The target is the plasmid stabilization system protein from Agathobacter.

Target sequence: MKYNVDISPDAKKELNNYISGAMEFGSESVSKILDAFDECICILETTPNAGFDKLKYIPAKYKVIHLWKHYWMIFQIYEDEHCVKIDYVIDDRQNYGRFVH

Starting nanobody, numbered sequentially along the chain: QVQLVESGGGLVQAGGSLRLSCTASGYTFSKQLDAWYRQAPGKERELVAAIIRIGMIVYADSVKGRFTISRDNTKNTVSLQMDSLKPEDTAVYYCNAYDRDPAPGRKSRFWGQGTQVTVSS

The two are predicted to dock like this:
């Protein structure tokens, strides 16, 4: 049974900012980010428990999945609703611990 | 065999509107990644709009607020409504689809032949 995957307003904004920045480097870069995001959604729909806790300073309730280059998506699984919620999209080079709580 | 056919292009004066459509055969647009790209003479192809699997929609900054992408599953069609057209929107517009699980030996990404949009001053 597939999970329903939702994206928070904050994560959507962060992803849009990343895509907009990539547009300056051409359509191939944008296409790769869109393809990577779609692949991540497919994984979260089918096997969200395969996510890894590999980033420092992330509370234990979260799981992480690598998006593209230095960007990661931080999500939670709500089993009662069969739902995965992407809470944040972060750059692992930034101080993301300040707002991920 | 996957085939994408664009229609609705043409010549229009600045400030006018056009609606592009892309109809697929051998492929279903449903909840997959579908997009419109464009290429002006002497320029690189650029993203115009995309619908991502979870219903998230992305627009290029240059068209945001003027263009609307939509999908009609009953007609197996992806459309691009283009309002407030400007001369810089002049380009060949391409429908693009991504099949995540293509048959062995087949491509995962498909392009239409393109439809010309010309916006005169």
């Amino acid at each position: 049974m597939k999970y329903n995957v939702d994206i928070s307003p904050d994560a959507k904004k962060e992803l849009n900012n990343y895509i907009s920045g990539a547009m300056e480097f051409g359509s191939e870069s944008v296409s790769k980010i869109l393809d990577a995001f779609d692949e991540c959604i497919c994984i979260l729909e089918t096997t969200p428990n395969a996510g890894f806790d590999k980033l420092k300073y992330i509370p234990a309730k979260y799981k992480v999945i690598h998006l593209w280059k230095h960007y990661w998506m931080i999500f939670q699984i709500y089993e009662d609703e069969h739902c995965v919620k992407i809470d944040y999209v972060i750059d692992d080079r930034q101080n993301y611990g300040r707002f991920v709580h | 065999q996957v085939q994408l056919v664009e229609s609705g292009g043409g010549l229009v004066q600045a400030g006018g509107s056009l609606r592009l459509s892309c109809t697929a055969s051998g492929y279903t647009f449903s909840k997959q990644l579908d997009a419109w790209y464009r290429q002006a003479p002497g320029k690189e192809r650029e993203l115009v709009a995309a619908i991502i699997r979870i219903g998230m929609i992305v627009y290029a900054d240059s068209v945001k607020g003027r263009f609307t992408i939509s999908r009609d599953n009953t007609k197996n069609t992806v459309s691009l409504q283009m309002d407030s057209l400007k001369p810089e929107d002049t380009a060949v517009y391409y429908c693009n689809a991504y099949d995540r699980d293509p048959a062995p030996g087949r491509k995962s990404r498909f392009w239409g032949q393109g439809t010309q949009v010309t916006v005169s001053s």

The structures here are computed rather than measured, so every effect on binding is a prediction too.

Relative to the starting sequence, I54H and M56R in CDR2 make the nanobody a poorer predicted binder. Its I54 normally lies against target I7, F37 and I41, and its M56 against target K12, L15 and F37. The variant cannot be placed reliably, but that mostly hydrophobic surface probably offers little compensation for burying polar or charged groups.

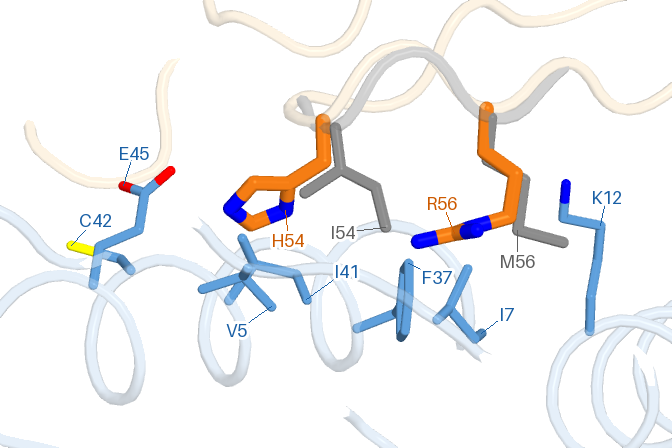
M56R and I54H on the parent's pose near target I7, K12, F37 and I41, with old side chains gray, new ones orange and target residues blue. Only one of the repeated predictions is pictured each time, with dashes for its possible hydrogen bonds; a bond that most other predictions lack is treated as absent in the text.

If the binder takes L33T, R53L and V58L, the complex is expected to form less readily. In CDR1, T33 trades packing against target L34 and D35 for a hydrogen bond to D38. In CDR2, L58 still meets target I19, while L53 lies against target F37 and I41 but loses the arginine's salt bridges to D38 and E45, a plausible cost.

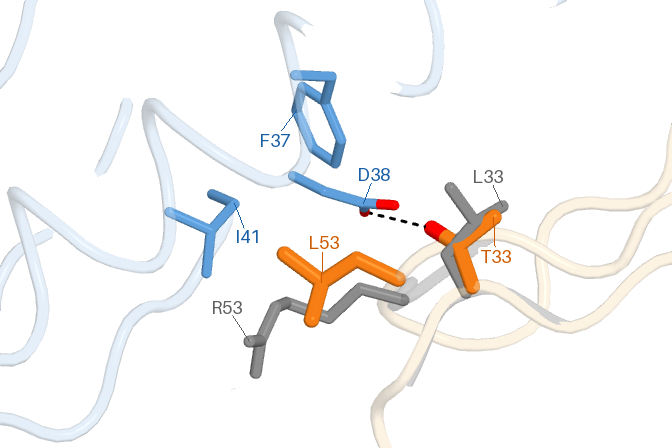
R53L and L33T near target F37, D38 and I41, with the parent laid onto the new pose.

Compared with the parent sequence, I52N, V58L and R100T produce far looser predicted binding. They remove an isoleucine that covers target L34 and F37, and a CDR3 arginine that pairs with target D38 and E39. Either loss could matter, and there is no trustworthy pose to show what replaces them.

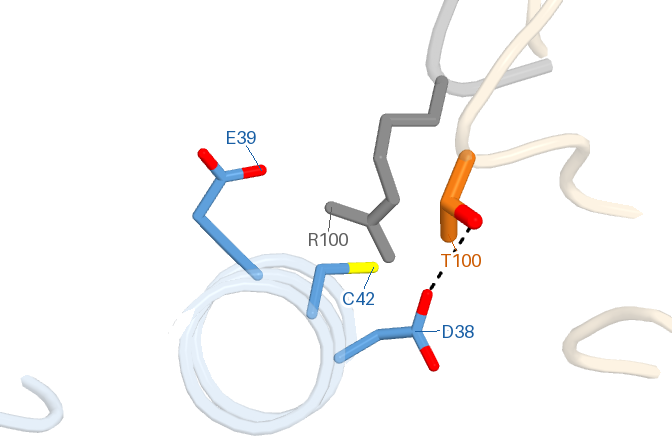
R100T beside target D38, E39 and C42.

With R53D and I54M, the modelled binder appears to hold the target much less tightly. Its placement is uncertain, but aspartate puts a negative charge where the binder's R53 pairs with target D38 and E45, so repulsion is a reasonable suspect.

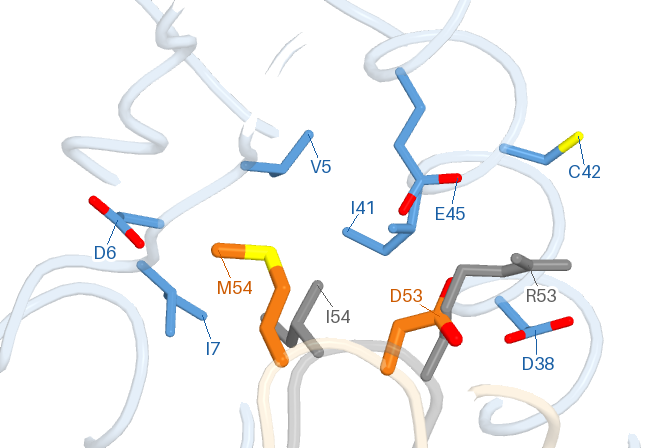
R53D and I54M on the parent's pose, near target I7, D38, I41 and E45.

The design with I54L and M56F is predicted to preserve affinity, near enough. Both side chains keep the old contacts, with L54 adding target V5 and F56 adding target I7 and N16. This patch seems to accept other hydrophobic shapes, although the extra contacts bring no net gain and the parent sequence stays.

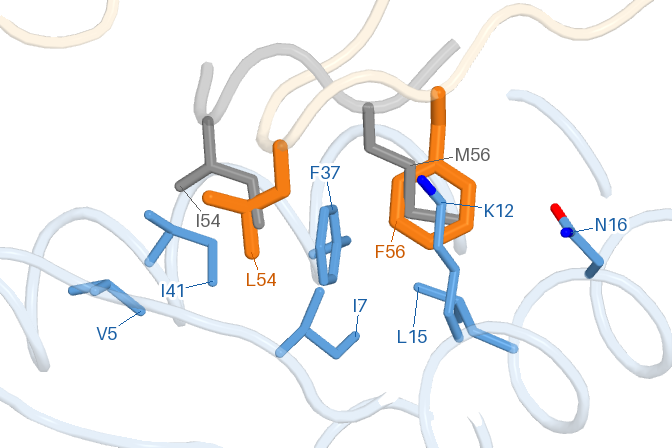
M56F and I54L among target V5, I7, L15, N16 and F37.

What L33V and R100L do, in the prediction, is reduce binding. Valine shortens the side chain facing target L34 and D35, and leucine cannot form salt bridges with target D38 and E39. With no dependable pose for the variant, those explanations remain inferences.

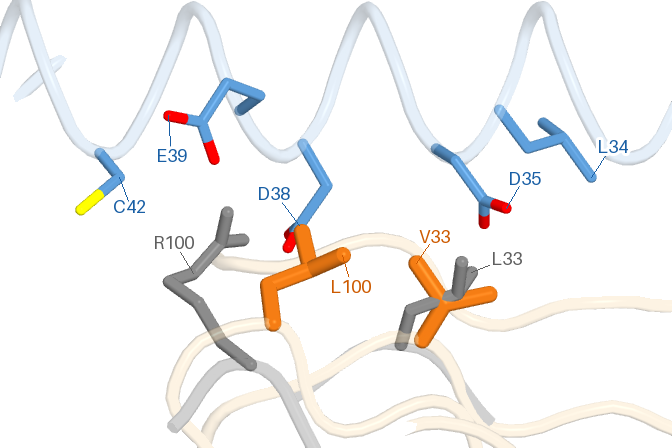
R100L and L33V on the parent's pose, near target L34, D35, D38 and E39.

Relative to the parent sequence, K31I, R100L and K107Q make a poorer predicted binder. Binder positions 31 and 107 have no consistent partner before or after, whereas L100 loses the arginine's hold on target D38, E39 and C42. Each substitution also removes a positive charge, which may weaken attraction to this acidic helix.

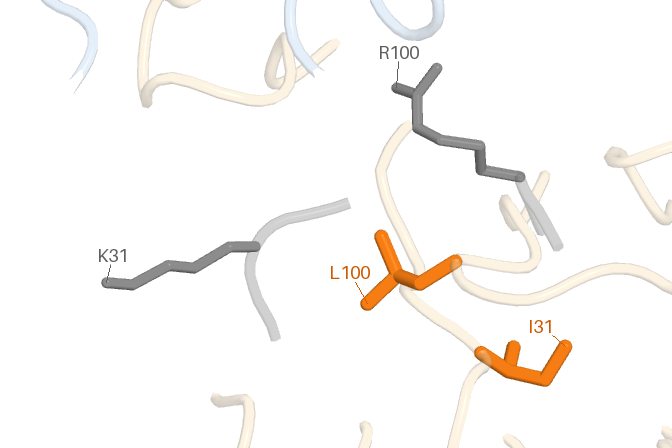
R100L and K31I, with the parent laid onto the new pose and no target residue near enough to draw.

If R53Y and I54Y are introduced, the complex is predicted to form less readily. The model settles on no convincing placement. Tyrosine cannot reproduce the salt bridges from binder R53 to target D38 and E45, and adjacent rings may be awkward to fit around target I41.

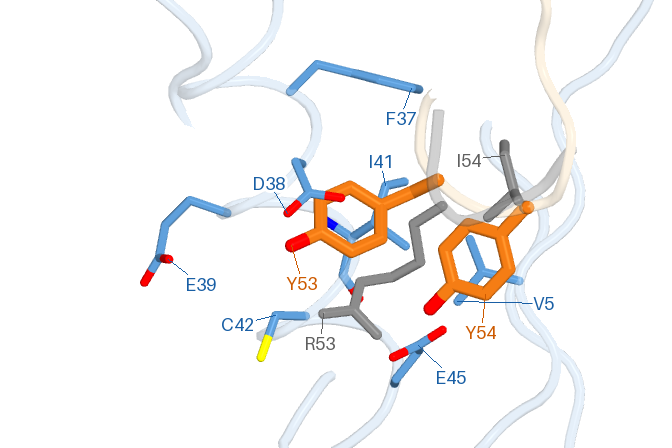
I54Y and R53Y on the parent's pose, near target F37, D38, I41 and E45.

R53K and R100Y produce computed binding about equivalent to that of the parent sequence, and are not kept. The binder's K53 retains the salt bridge to target E45, while Y100 rests against target E39 and C42. Arginine at 100 is therefore replaceable in this setting, perhaps because the ring's packing offsets the lost charge pairs.

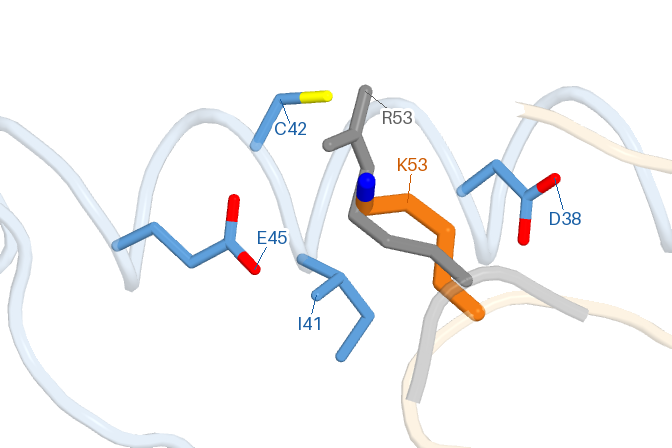
R53K beside target D38, I41, C42 and E45.

With I52G and R100E, the nanobody is predicted to bind far less tightly. Glycine removes the side chain covering target L34 and F37, and glutamate brings a like charge toward target D38 and E39. Both look unfavorable, though the pose is too uncertain to confirm either.

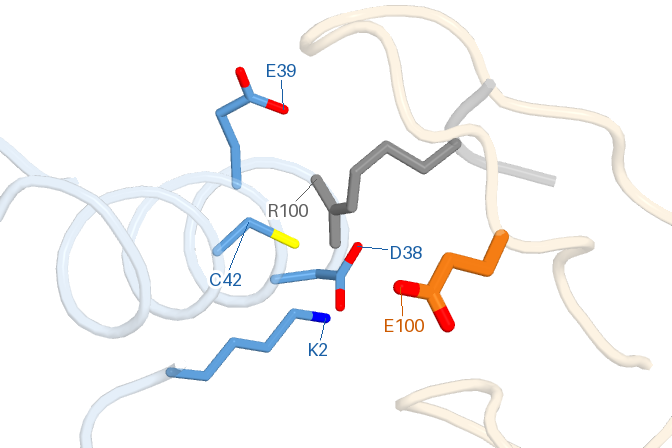
R100E with target K2, D38, E39 and C42.

The M56F and K107R design is computed to enhance affinity, and it becomes the parent sequence. The binder's F56 keeps the methionine's partners and extends to target N16 and I19. Its R107 forms a salt bridge with target E39, where the lysine has no lasting contact. The broader ring, the new charge pair or both could account for the gain.

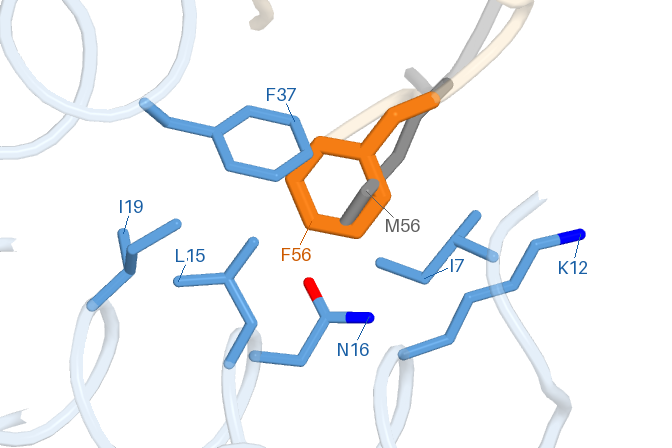
M56F among target K12, L15, N16, I19 and F37.

The predicted effect of Y59M and R109S is to reduce binding. Binder position 59 only grazes target M23 with either side chain. The likelier cause is S109, which loses the arginine's hydrogen bond to target S31 and salt bridge to D35. The binder's R107 picks up target D35, apparently without making up the difference.

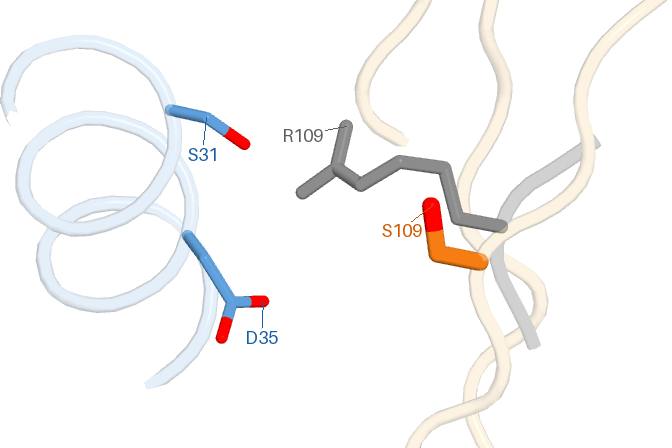
R109S beside target S31 and D35.

Against the parent sequence, R107S and R109Y give a poorer binder in the model. S107 no longer reaches target E39, and Y109 leans on target S31 without pairing with D35. Losing these salt bridges suggests again that CDR3 benefits from positive charge along the acidic helix.

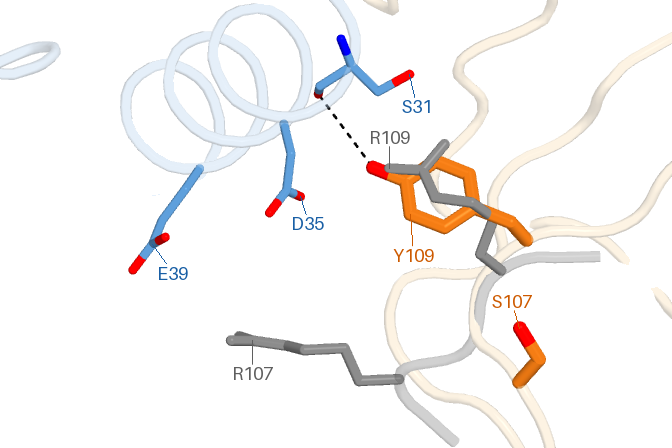
R109Y and R107S near target S31, D35 and E39.

If the binder takes L33H and I52T, the complex is expected to form more readily, and both are carried forward. H33 preserves the leucine's packing against target L34 and D35 while adding hydrogen bonds to D38, and the smaller T52 still touches target F37. The binder's R53 and R100 give up their bridges to target D38. Histidine may suit this boundary between hydrophobic and acidic surface because it both packs and hydrogen bonds, though its contribution is not isolated.

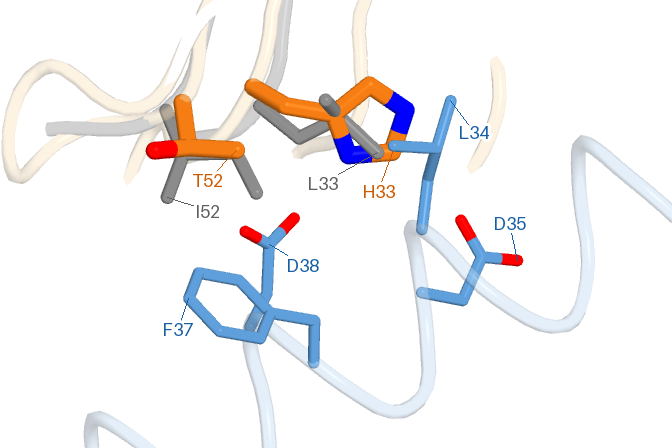
L33H and I52T beside target L34, D35, F37 and D38.

A50W, R53Y and I54M produce far looser predicted binding than the updated parent sequence. No reliable pose emerges. The binder's A50 already touches target L34, so tryptophan may have too little room, and tyrosine at 53 forfeits the salt bridge to target E45.

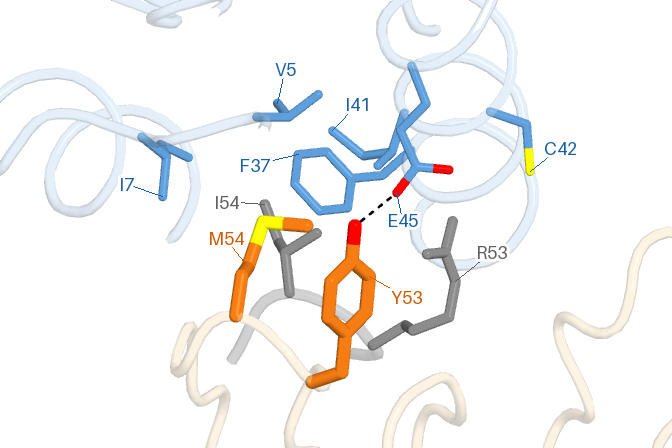
I54M and R53Y near target I7, F37, I41 and E45.

With F29Y and Q32N in CDR1, the modelled binder appears to bind less tightly. Position 29 has no steady partner either way, and N32 meets target D38 as the glutamine does. Some packing disappears elsewhere, including binder F56 against target I19, but the local contacts do not explain the result.

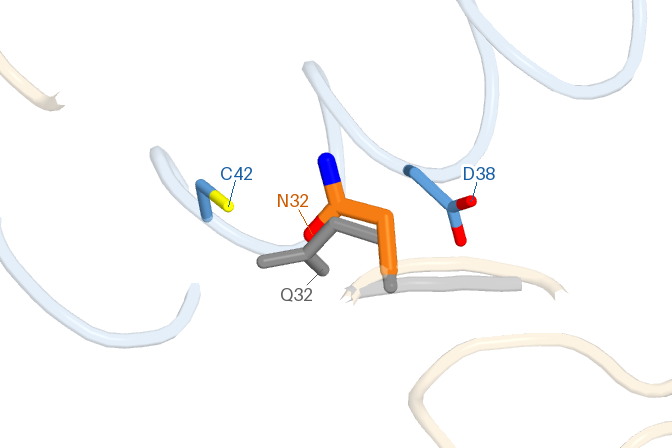
Q32N beside target D38 and C42.

The I54F and F56H design is predicted to lower affinity sharply. F54 adds contacts with target V5 and D6, and H56 hydrogen bonds to the backbone of target K12 but loses I19. The whole binder shifts, and its framework residues Y37 and R45 let go of target S27. The local gains seem to come at the expense of the overall fit.

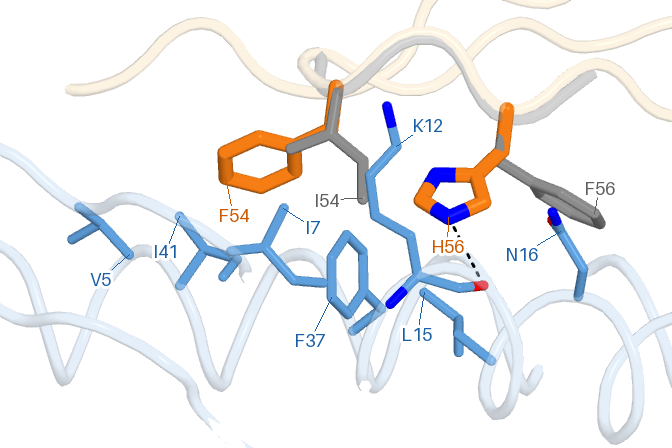
I54F and F56H near target V5, I7, K12 and F37, with the parent laid onto the new pose.

What I54G and Y98R do is reduce predicted binding. In CDR3, R98 forms salt bridges with target D35, D38 and E39 in place of the tyrosine's packing and hydrogen bond, but G54 abandons target I7, F37 and I41. Added charge pairs apparently cannot pay for uncovering that hydrophobic patch.

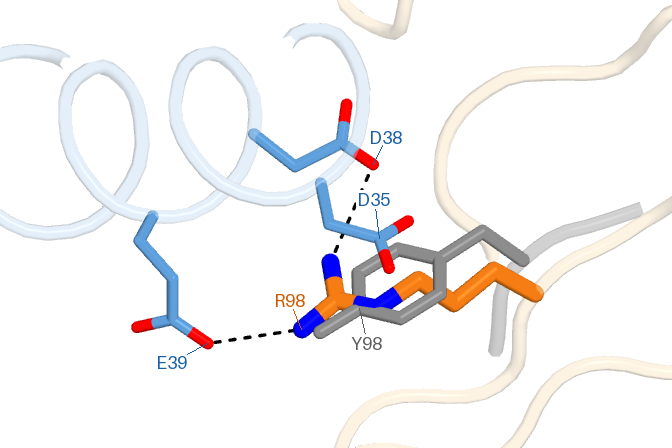
Y98R beside target D35, D38 and E39.

Relative to the parent sequence, Q32N, Y98N and R106E make a better predicted binder, and all are kept. N32 stays against target D38, N98 merely brushes target D35, and position 106 has no steady contact before or after. Elsewhere, binder Y37 gains a hydrogen bond to target S31 as binder R109 loses one, and binder I54 reaches target V5. A subtle reseating may help, but the contacts at the substituted positions do not explain the gain. Q32N also appears in a poorer design, so it earns no individual credit.

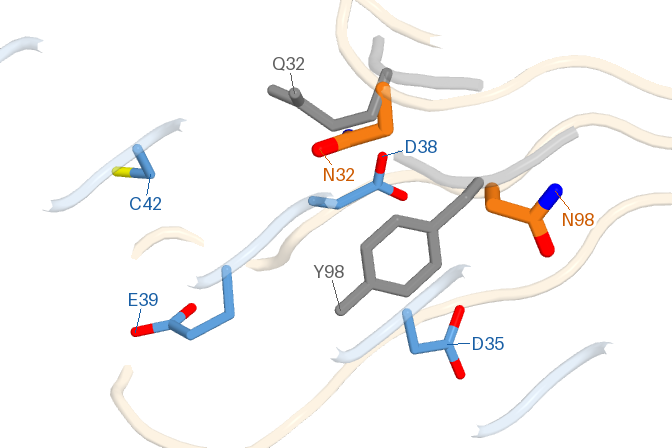
Y98N and Q32N near target D35, D38, E39 and C42.

The best design overall carries Q32N, L33H, I52T, M56F, Y98N, R106E and K107R. Its interface is modelled with confidence, and it is predicted to bind far better than the starting nanobody.

Final sequence: QVQLVESGGGLVQAGGSLRLSCTASGYTFSKNHDAWYRQAPGKERELVAAITRIGFIVYADSVKGRFTISRDNTKNTVSLQMDSLKPEDTAVYYCNANDRDPAPGERSRFWGQGTQVTVSS

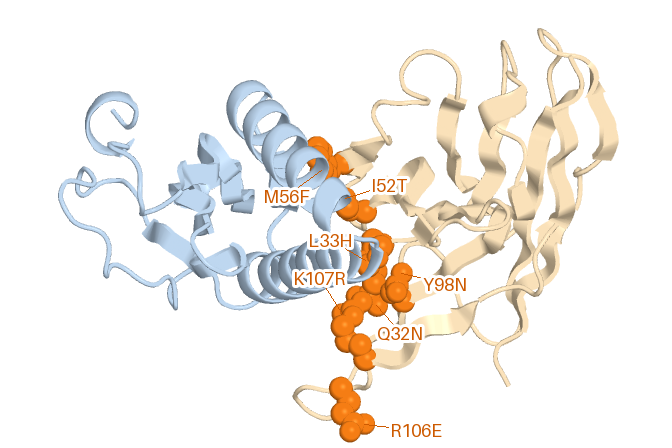
The final complex, with the target pale blue, the binder pale orange and side chains that differ from the start as orange spheres.

The predictions favor a binder that serves two kinds of surface. Over the target's hydrophobic patch, CDR2 does best with isoleucine or perhaps leucine at 54, against target V5, I7, F37 and I41, and phenylalanine at 56, against target K12, L15 and N16. A compact side chain such as threonine at 52 covers target F37. Along the acidic helix, the preference is for binder H33 at target D38, a positive residue at 53 facing target E45, and arginines at 107 and 109 near target D35. Binder position 100 meets target E39 with arginine, though tyrosine is tolerated alongside K53. Framework Y37, R45, L47 and A60 complete the interface against target M23, S27, V30 and S31.

The models disfavor acidic residues at binder positions 53 and 100, glycine at 52 or 54, bulky rings at 50 or 54, and stripping CDR3 of the arginines that reach the target. Because every design combines substitutions, these are trends across designs rather than isolated effects.